# Side-chain replacements in a nanobody designed against a NIPSNAP domain-containing protein

The target was a NIPSNAP domain-containing protein from a Deltaproteobacteria bacterium.

Target sequence: MIFIAFASFPQAHLKEAATAFLSLKTLPPSIQRRGPYFKIEEGSEIEIITFYEFSADYNDKAKKFLESRYKSFADVPNFSVRIEPRMDMQEALLKLQIKQQ

Starting nanobody (VHH), numbered sequentially: QVQLQESGGGLVQPGGSLRLSCSASGSIGSVKQSGWYRQALGKQRELVANIFGSGKTYYIDSVKGRFTISRDNAKNMVYLQMNSLKPEDTAVYFCNAVILEPGSSYSTIKYWGQGTQVTVSS

Predicted starting complex, target first:
């Protein structure tokens, strides 16, 4: 089970975003992070993708933790984040009701 | 879908005042922040003023004491009162908003207006 966080903010507000990042609580050991991964182009906002991996039984706790985590950026001008769930192949097959022989 | 529309721009003499308005229409969720940005010819767009969901405000140093951002949530309006205008304030002014996506408790979408020209010239 995975959540992908898509965040963005203006380059001019990097100091505010960095301050908010430094204030974040340590992730619980049941959530593994990959990234953050940055896209930085002149004249564009900073775009960030982060992957958060966890077991499916932790889904509700992980969602609540990540919602709380991104609230730390509420005072960064023009910051936004979208968090999207994704499933692995086995989870996708189960959801599509494809039975194993 | 949300649309933002600026109004109140124009030509004004140094020392004069203008009030910019930004109206939001469409399927408006919870507004998390609103702001005014400006872009002078040959320069990058810069933040001028921001108002957060808490009501806290932010201004860049060059406009502090001269510009005031405010909002009317009932009318979905955001305002920028600009006093003691200087030639260096000449720019296209854009309003923006960060709005909660419908059906979400945490995901937001950014919207921008088309811009309104402010010219400060003697």

All structures and binding outcomes described here were predicted by computer, and none was measured.

## CDR3 and CDR1 around the target's Asn78 loop

Step 1 introduced K110Q in CDR3. The binder's Lys110 formed a salt bridge with target Glu45, hydrogen-bonded to the side chains and backbones of Ser8 and Asn78, and lay against Asn78 and Ser80. The replacement was predicted to weaken binding greatly, and the starting design remained the parent. No reliable complex was obtained. Glutamine can form hydrogen bonds, but it is shorter than lysine and uncharged, so it probably could not sustain this network.

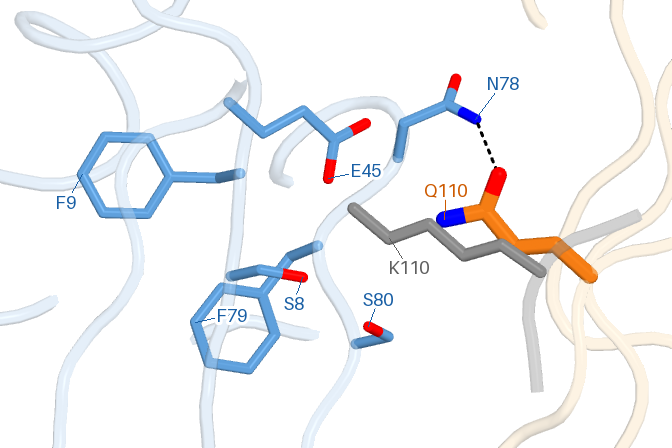
K110Q, with the old side chain in gray, the new one in orange and target residues, including Ser8, Glu45 and Asn78, in blue. These views use one predicted model apiece and draw its polar contacts as dashes; the description keeps to bonds found in a majority of the models.

In step 2, K110Y put an aromatic ring in place of the lysine that linked target Ser8, Glu45 and Asn78. Computed binding fell steeply, and the variant was dropped. Its position on the target was too uncertain for contacts to be assigned. A tyrosine hydroxyl cannot replace a salt bridge, and the rigid ring may have fitted poorly among these polar groups.

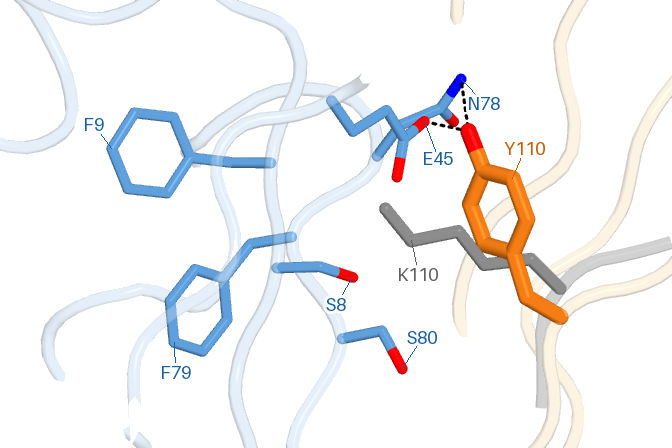
K110Y beside target Ser8, Glu45, Asn78 and Ser80.

Step 3 made Q33L in CDR1, where the binder's Gln33 hydrogen-bonded to the backbone of target Ala74, Val76 and Asn78 and rested on Pro77. The variant was expected to be a much weaker binder than the parent and was not kept. It could not be placed with confidence. Leucine is close to glutamine in size but lacks the amide, suggesting that the loop's backbone needed a polar partner.

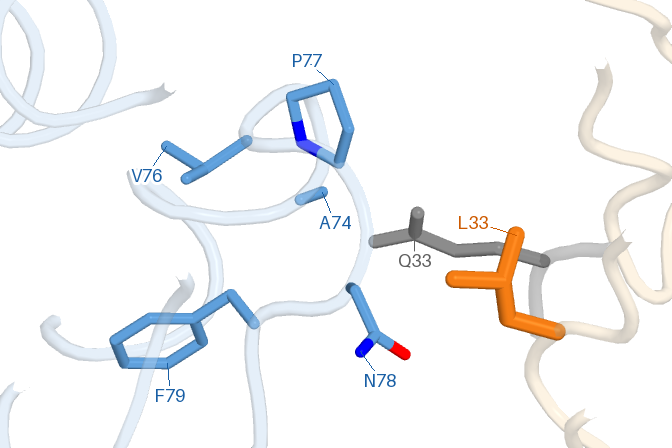
Q33L at the target loop, with Ala74, Val76, Pro77 and Asn78.

With K110V, step 4 substituted a short, branched side chain for the lysine that reached target Glu45, Ser8 and Asn78. Computed binding went down, though less than with glutamine or tyrosine, and the parent was retained. No dependable structure was available to explain the smaller penalty. All three replacements removed the positive charge, the likeliest common cause of the losses.

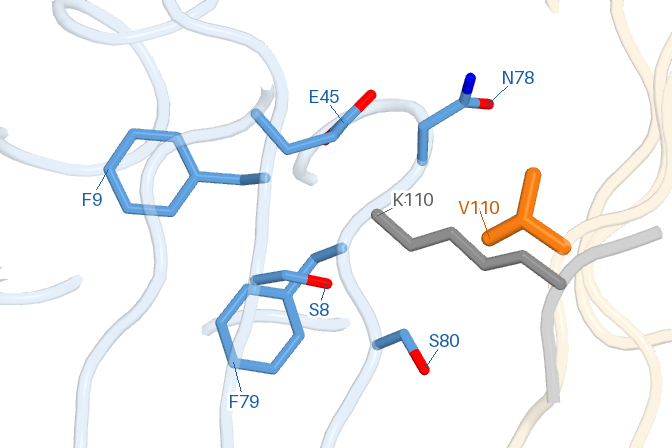
K110V near target Ser8, Phe9, Glu45 and Asn78.

## CDR loops at the target's helix, strand and connecting loop

Step 5 combined two CDR3 replacements, V98K+Y106F. The binder's Val98 touched target Asn78 and Ser80, while its Tyr106 lay against Lys63 and Glu67 of the target's helix and Ile83 of the strand. Together they were predicted to weaken binding severely, and the pair was discarded. No trustworthy pose emerged, and this step alone could not show which replacement was responsible.

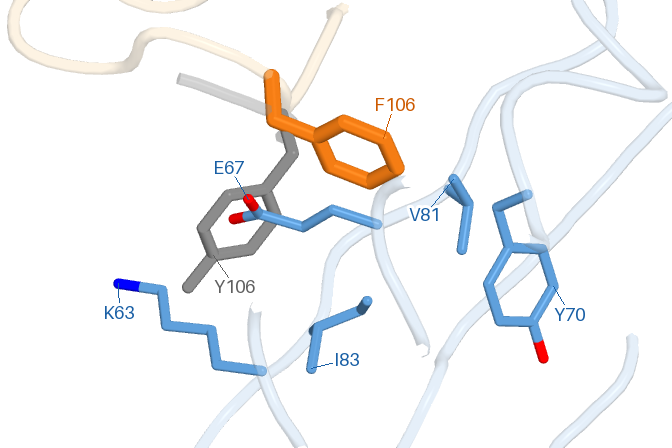
Y106F among target Lys63, Glu67, Tyr70, Val81 and Ile83.

Step 6 tested Q33F+S107A. The binder's Gln33 bonded to the backbone of the target's Asn78 loop, and Ser107 in CDR3 contacted target Arg82 and hydrogen-bonded to the backbone of Ile83. Computed binding dropped far below that of the parent, which stayed in place. The binding mode was unresolved. Each replacement removed a side-chain partner of the target's backbone, so either could have contributed, although Q33L had already shown position 33 to be sensitive.

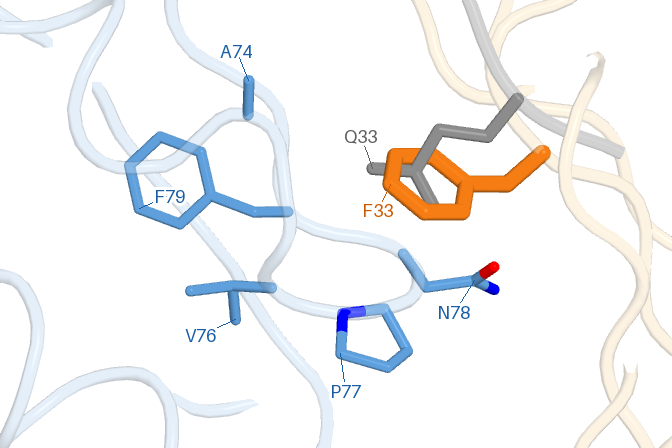
Q33F next to target Ala74, Val76, Pro77 and Asn78.

In step 7, Y106F was made alone, removing the hydroxyl from the ring that contacted target Lys63, Glu67 and Ile83. This was predicted to strengthen binding, and the variant became the parent. Phe106 kept its contacts with target Glu67 and Ile83 but exchanged Lys63 for Tyr70 and Val81. The binder's Thr108 also gained hydrogen bonds to target Ser80, and its Phe52 reached target Val76. Without the hydroxyl, the ring apparently settled into a more hydrophobic spot between helix and strand. The result also implicated V98K in the loss at step 5, perhaps because it brought a long, charged side chain into a confined site.

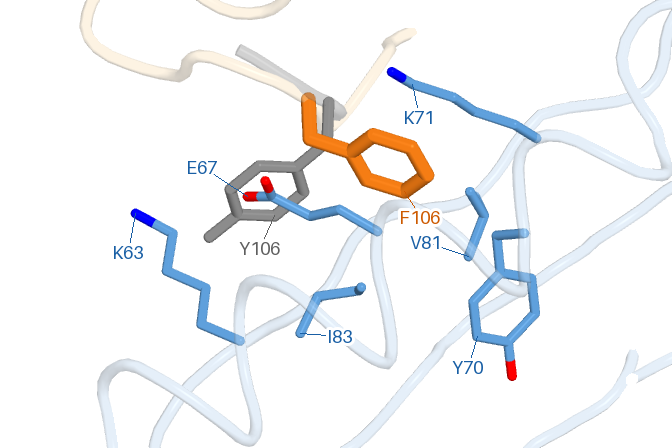
Y106F with target Lys63, Glu67, Tyr70, Lys71, Val81 and Ile83.

## CDR3 and CDR1 beside target Pro77, Asn78 and Ser80

Step 8, V98I, added one carbon to the binder's valine next to target Asn78 and Ser80. Computed binding was essentially unchanged, so the Y106F parent was kept. Ile98 touched only Asn78. Elsewhere, the binder's Gln33 regained a hydrogen bond to the backbone of target Ala74, while its Phe52 and Tyr58 lost contact with target Val76 and His13, respectively. The site seemed to accept a slightly larger aliphatic group without benefiting from it.

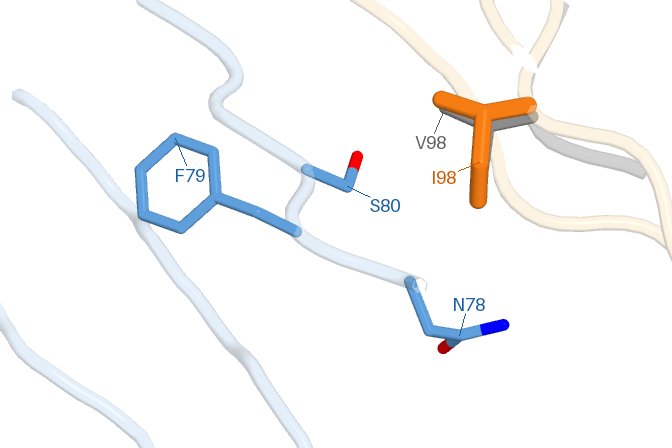
V98I against target Asn78, Phe79 and Ser80.

Step 9 made N96L at the base of CDR3, where the binder's Asn96 hydrogen-bonded to target Asn78. The result was expected to be a weaker binder and was set aside. Leu96 still touched Asn78 but could not bond to it. The binder's Lys110 also lost its bond to that side chain, and its Gln33 lost contact with target Pro77. Nonpolar contact was apparently a poor substitute for one link in the polar network around Asn78.

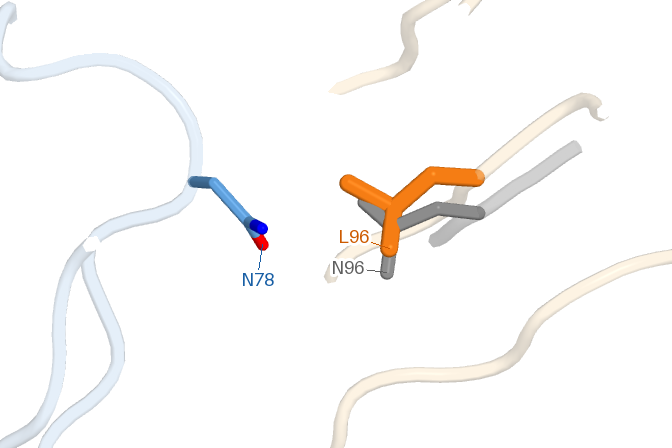
N96L and target Asn78.

In step 10, V98Y placed a large aromatic residue where valine had met target Asn78 and Ser80. Computed binding went down sharply, leaving the parent as it was. No credible complex resulted. Since isoleucine was tolerated and lysine and tyrosine were not, position 98 probably had room only for a compact side chain.

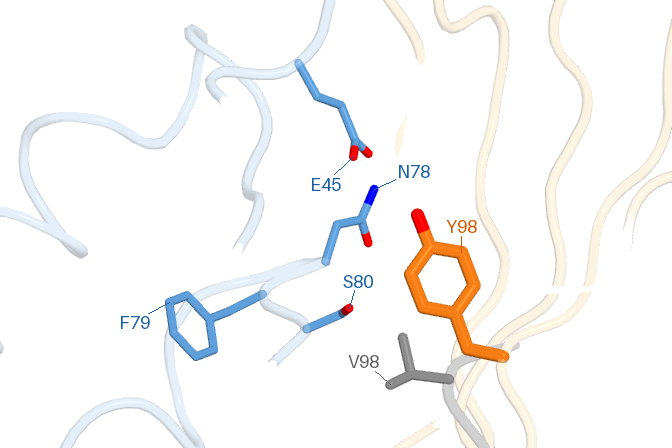
V98Y near target Glu45, Asn78, Phe79 and Ser80.

Step 11 introduced Q33W. In the parent, Gln33 hydrogen-bonded to the backbone of target Val76 and Asn78 and leaned on Pro77. Tryptophan was predicted to weaken binding drastically and was not carried forward. The variant had no well-defined placement. Although the indole has a hydrogen-bond donor, it was probably too bulky and rigid to reproduce the bonds of the glutamine amide.

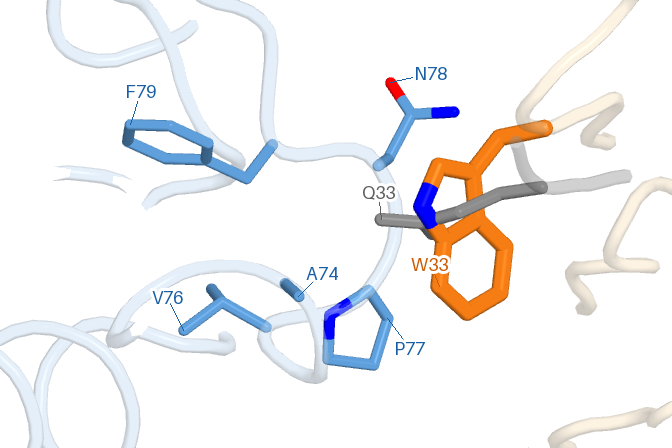
Q33W at target Ala74, Val76, Pro77, Asn78 and Phe79.

## CDR2 facing target His13 and the Pro77 loop

Step 12 made F52H in CDR2, changing a ring that lay across target Asp75, Val76 and Pro77. Computed binding rose sharply, and the design carrying F52H+Y106F became the parent. His52 itself only grazed target Ala74, but its neighbors changed partners. The binder's Asn50 gained a hydrogen bond to target Asn78, and framework Leu47 traded target His13 for Pro10. The binder's Gln33 moved one backbone bond from target Val76 to Phe79 and left Pro77.

The histidine's own contacts did not explain the gain. Possibly the smaller, more polar ring let the target loop sit more favorably against the rest of the nanobody, or was better tolerated near the charge of target Asp75.

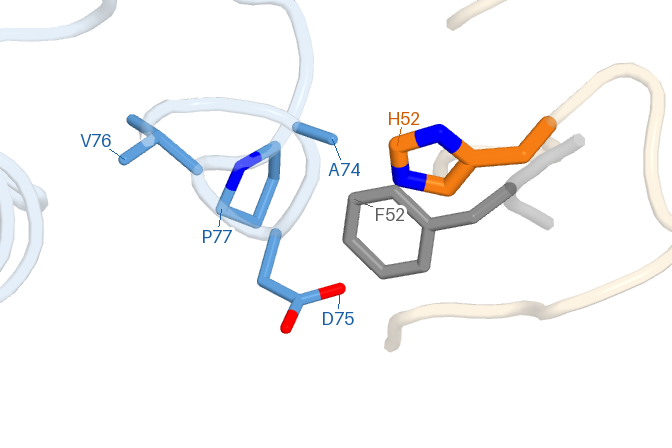
F52H beside target Ala74, Asp75, Val76 and Pro77.

Step 13 tested N50F at the CDR2 asparagine that now hydrogen-bonded to target Asn78 and touched both it and Pro77. This variant was expected to be a far weaker binder and was rejected. Phe50 retained only the Pro77 contact. The binder's Gln33 shifted from target Phe79 back toward Ala74 and Val76, its Leu47 touched target His13 again, and its Tyr37 lost a hydrogen bond to target Glu45. The ring thus removed a polar partner of Asn78 and appeared to undo much of the rearrangement that had accompanied F52H.

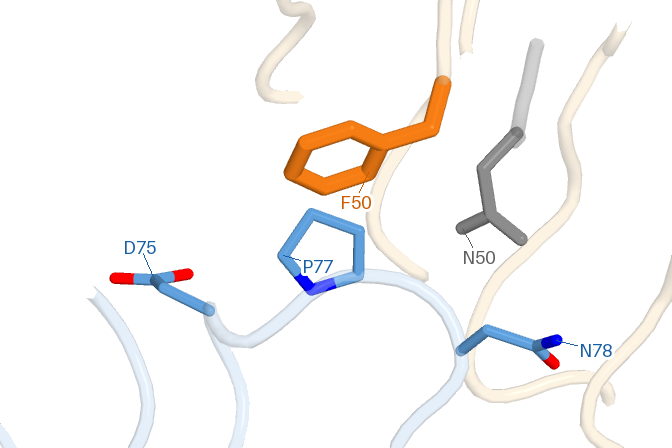
N50F with target Asp75, Pro77 and Asn78.

In step 14, Y58F removed the hydroxyl from a CDR2 tyrosine that hydrogen-bonded to target His13 and lay against His13 and Pro77. Computed binding stayed about level, and the parent kept its tyrosine. Phe58 preserved both ring contacts without the hydrogen bond, which suggested that this bond contributed little.

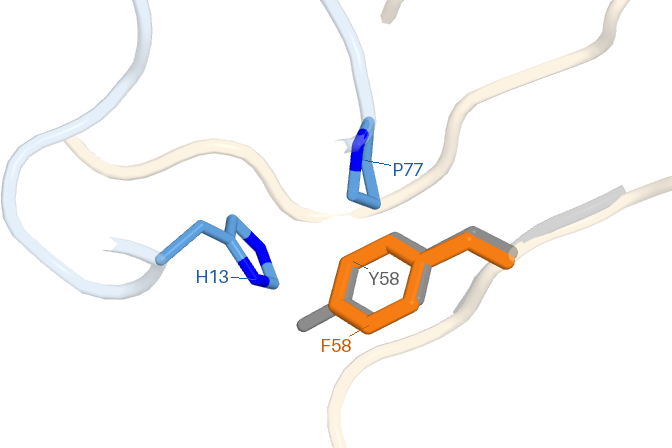
Y58F next to target His13 and Pro77.

## CDR3 along the target's strand and helix, and CDR1 at the loop

Step 15 combined V98I+T108A in CDR3. In the parent, Val98 touched target Ser80. The binder's Thr108 used its hydroxyl to bond to Ser80 and the backbone of target Val81, and also paired with Val81 backbone to backbone. The two replacements were predicted to strengthen binding, and both passed into the parent.

Ile98 contacted target Asn78 as well as Ser80, and Ala108 kept the backbone pairing. Nearby, the binder's Ser105 gained a hydrogen bond to target Glu67 and its Ser107 came against target Ile83. Its Phe106 moved from target Tyr70 and Lys71 to Leu66, while its Gln33 lost nonpolar contact with Asn78. The smaller alanine may have allowed CDR3 to resettle along the strand. However, V98I had been neutral on a different parent and T108A was never tested alone, so neither could be credited separately.

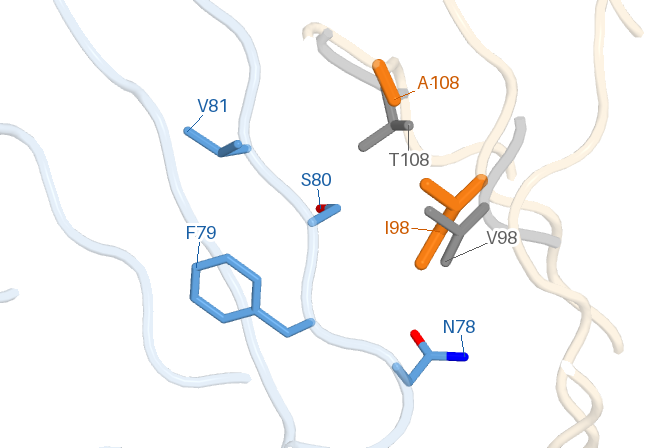
V98I+T108A along target Asn78, Phe79, Ser80 and Val81.

Step 16 made S105R at the CDR3 serine that hydrogen-bonded to Glu67 in the target's helix. The variant was expected to bind about as well as the parent and was not adopted. Arg105 lay against Glu67 and formed a salt bridge with it. The cost of desolvating and ordering a long, charged side chain may have cancelled the added attraction.

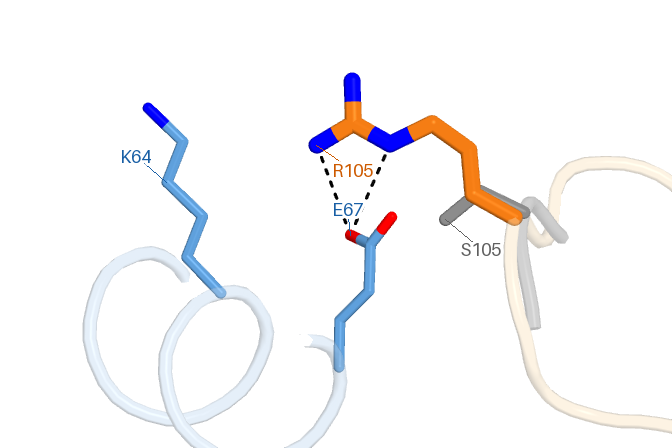
S105R near target Lys64 and Glu67.

Step 17 introduced Q33L+S105N. The binder's Gln33 hydrogen-bonded to the backbone of target Asn78 and Phe79, and its Ser105 to target Glu67. A large fall in computed binding followed, and the parent stood. Leu33 touched Asn78 without bonding to it, and Asn105 scarcely reached Glu67. The binder also lost the bond from Asn50 to target Asn78, along with the contacts of framework Gln44 and Leu47 with target Glu42 and Pro77, respectively. Given step 3, Q33L was the likely main cause, although a contribution from S105N could not be excluded.

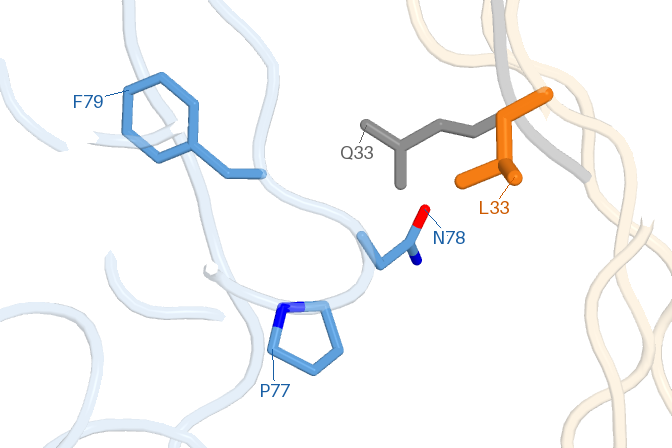
Q33L against target Pro77, Asn78 and Phe79.

## The interface as a whole

The best design came from step 15 and carried F52H+V98I+Y106F+T108A. It was expected to be a much stronger binder than the starting nanobody, and its interface was modelled with confidence.

Final sequence: QVQLQESGGGLVQPGGSLRLSCSASGSIGSVKQSGWYRQALGKQRELVANIHGSGKTYYIDSVKGRFTISRDNAKNMVYLQMNSLKPEDTAVYFCNAIILEPGSSFSAIKYWGQGTQVTVSS

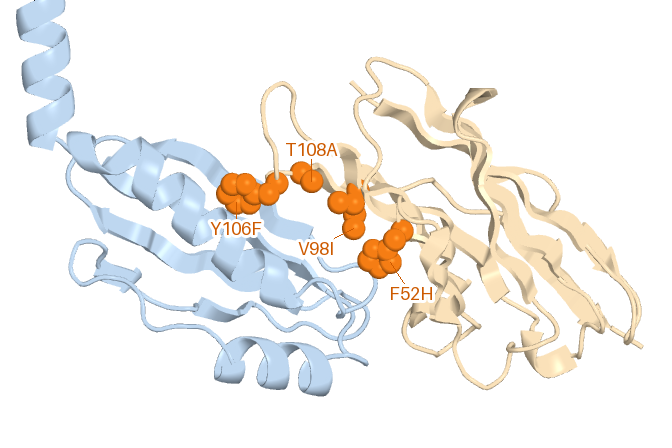
The final complex, with the target in pale blue, the binder in pale orange and the side chains that differ from the start as orange spheres.

Above all, the predictions favored polar partners for target Asn78 and its loop. In the final binder, Tyr37, Asn50, Asn96 and Lys110 hydrogen-bonded to the Asn78 side chain, and Gln33 held the loop's backbone. Lys110 also reached target Ser8 and Glu45. Amides were preferred at binder positions 33, 50 and 96, where every variant with leucine or an aromatic residue lowered computed binding. At position 110, lysine outperformed all three uncharged alternatives.

Around this core, the predictions favored modest changes in the binder's size and polarity. These were histidine over phenylalanine at 52, phenylalanine over tyrosine at 106 between the target's helix and strand, and a compact aliphatic residue at 98, where lysine and tyrosine were disfavored. Alanine at 108, alongside Ile98, was enough to keep the backbone pairing with target Val81. Removing the hydrogen bond at binder position 58 or adding a salt bridge at 105 made little difference. The designs predicted to bind best adjusted the fit of CDR2 and CDR3 while avoiding added bulk or the loss of polar partners around target Asn78.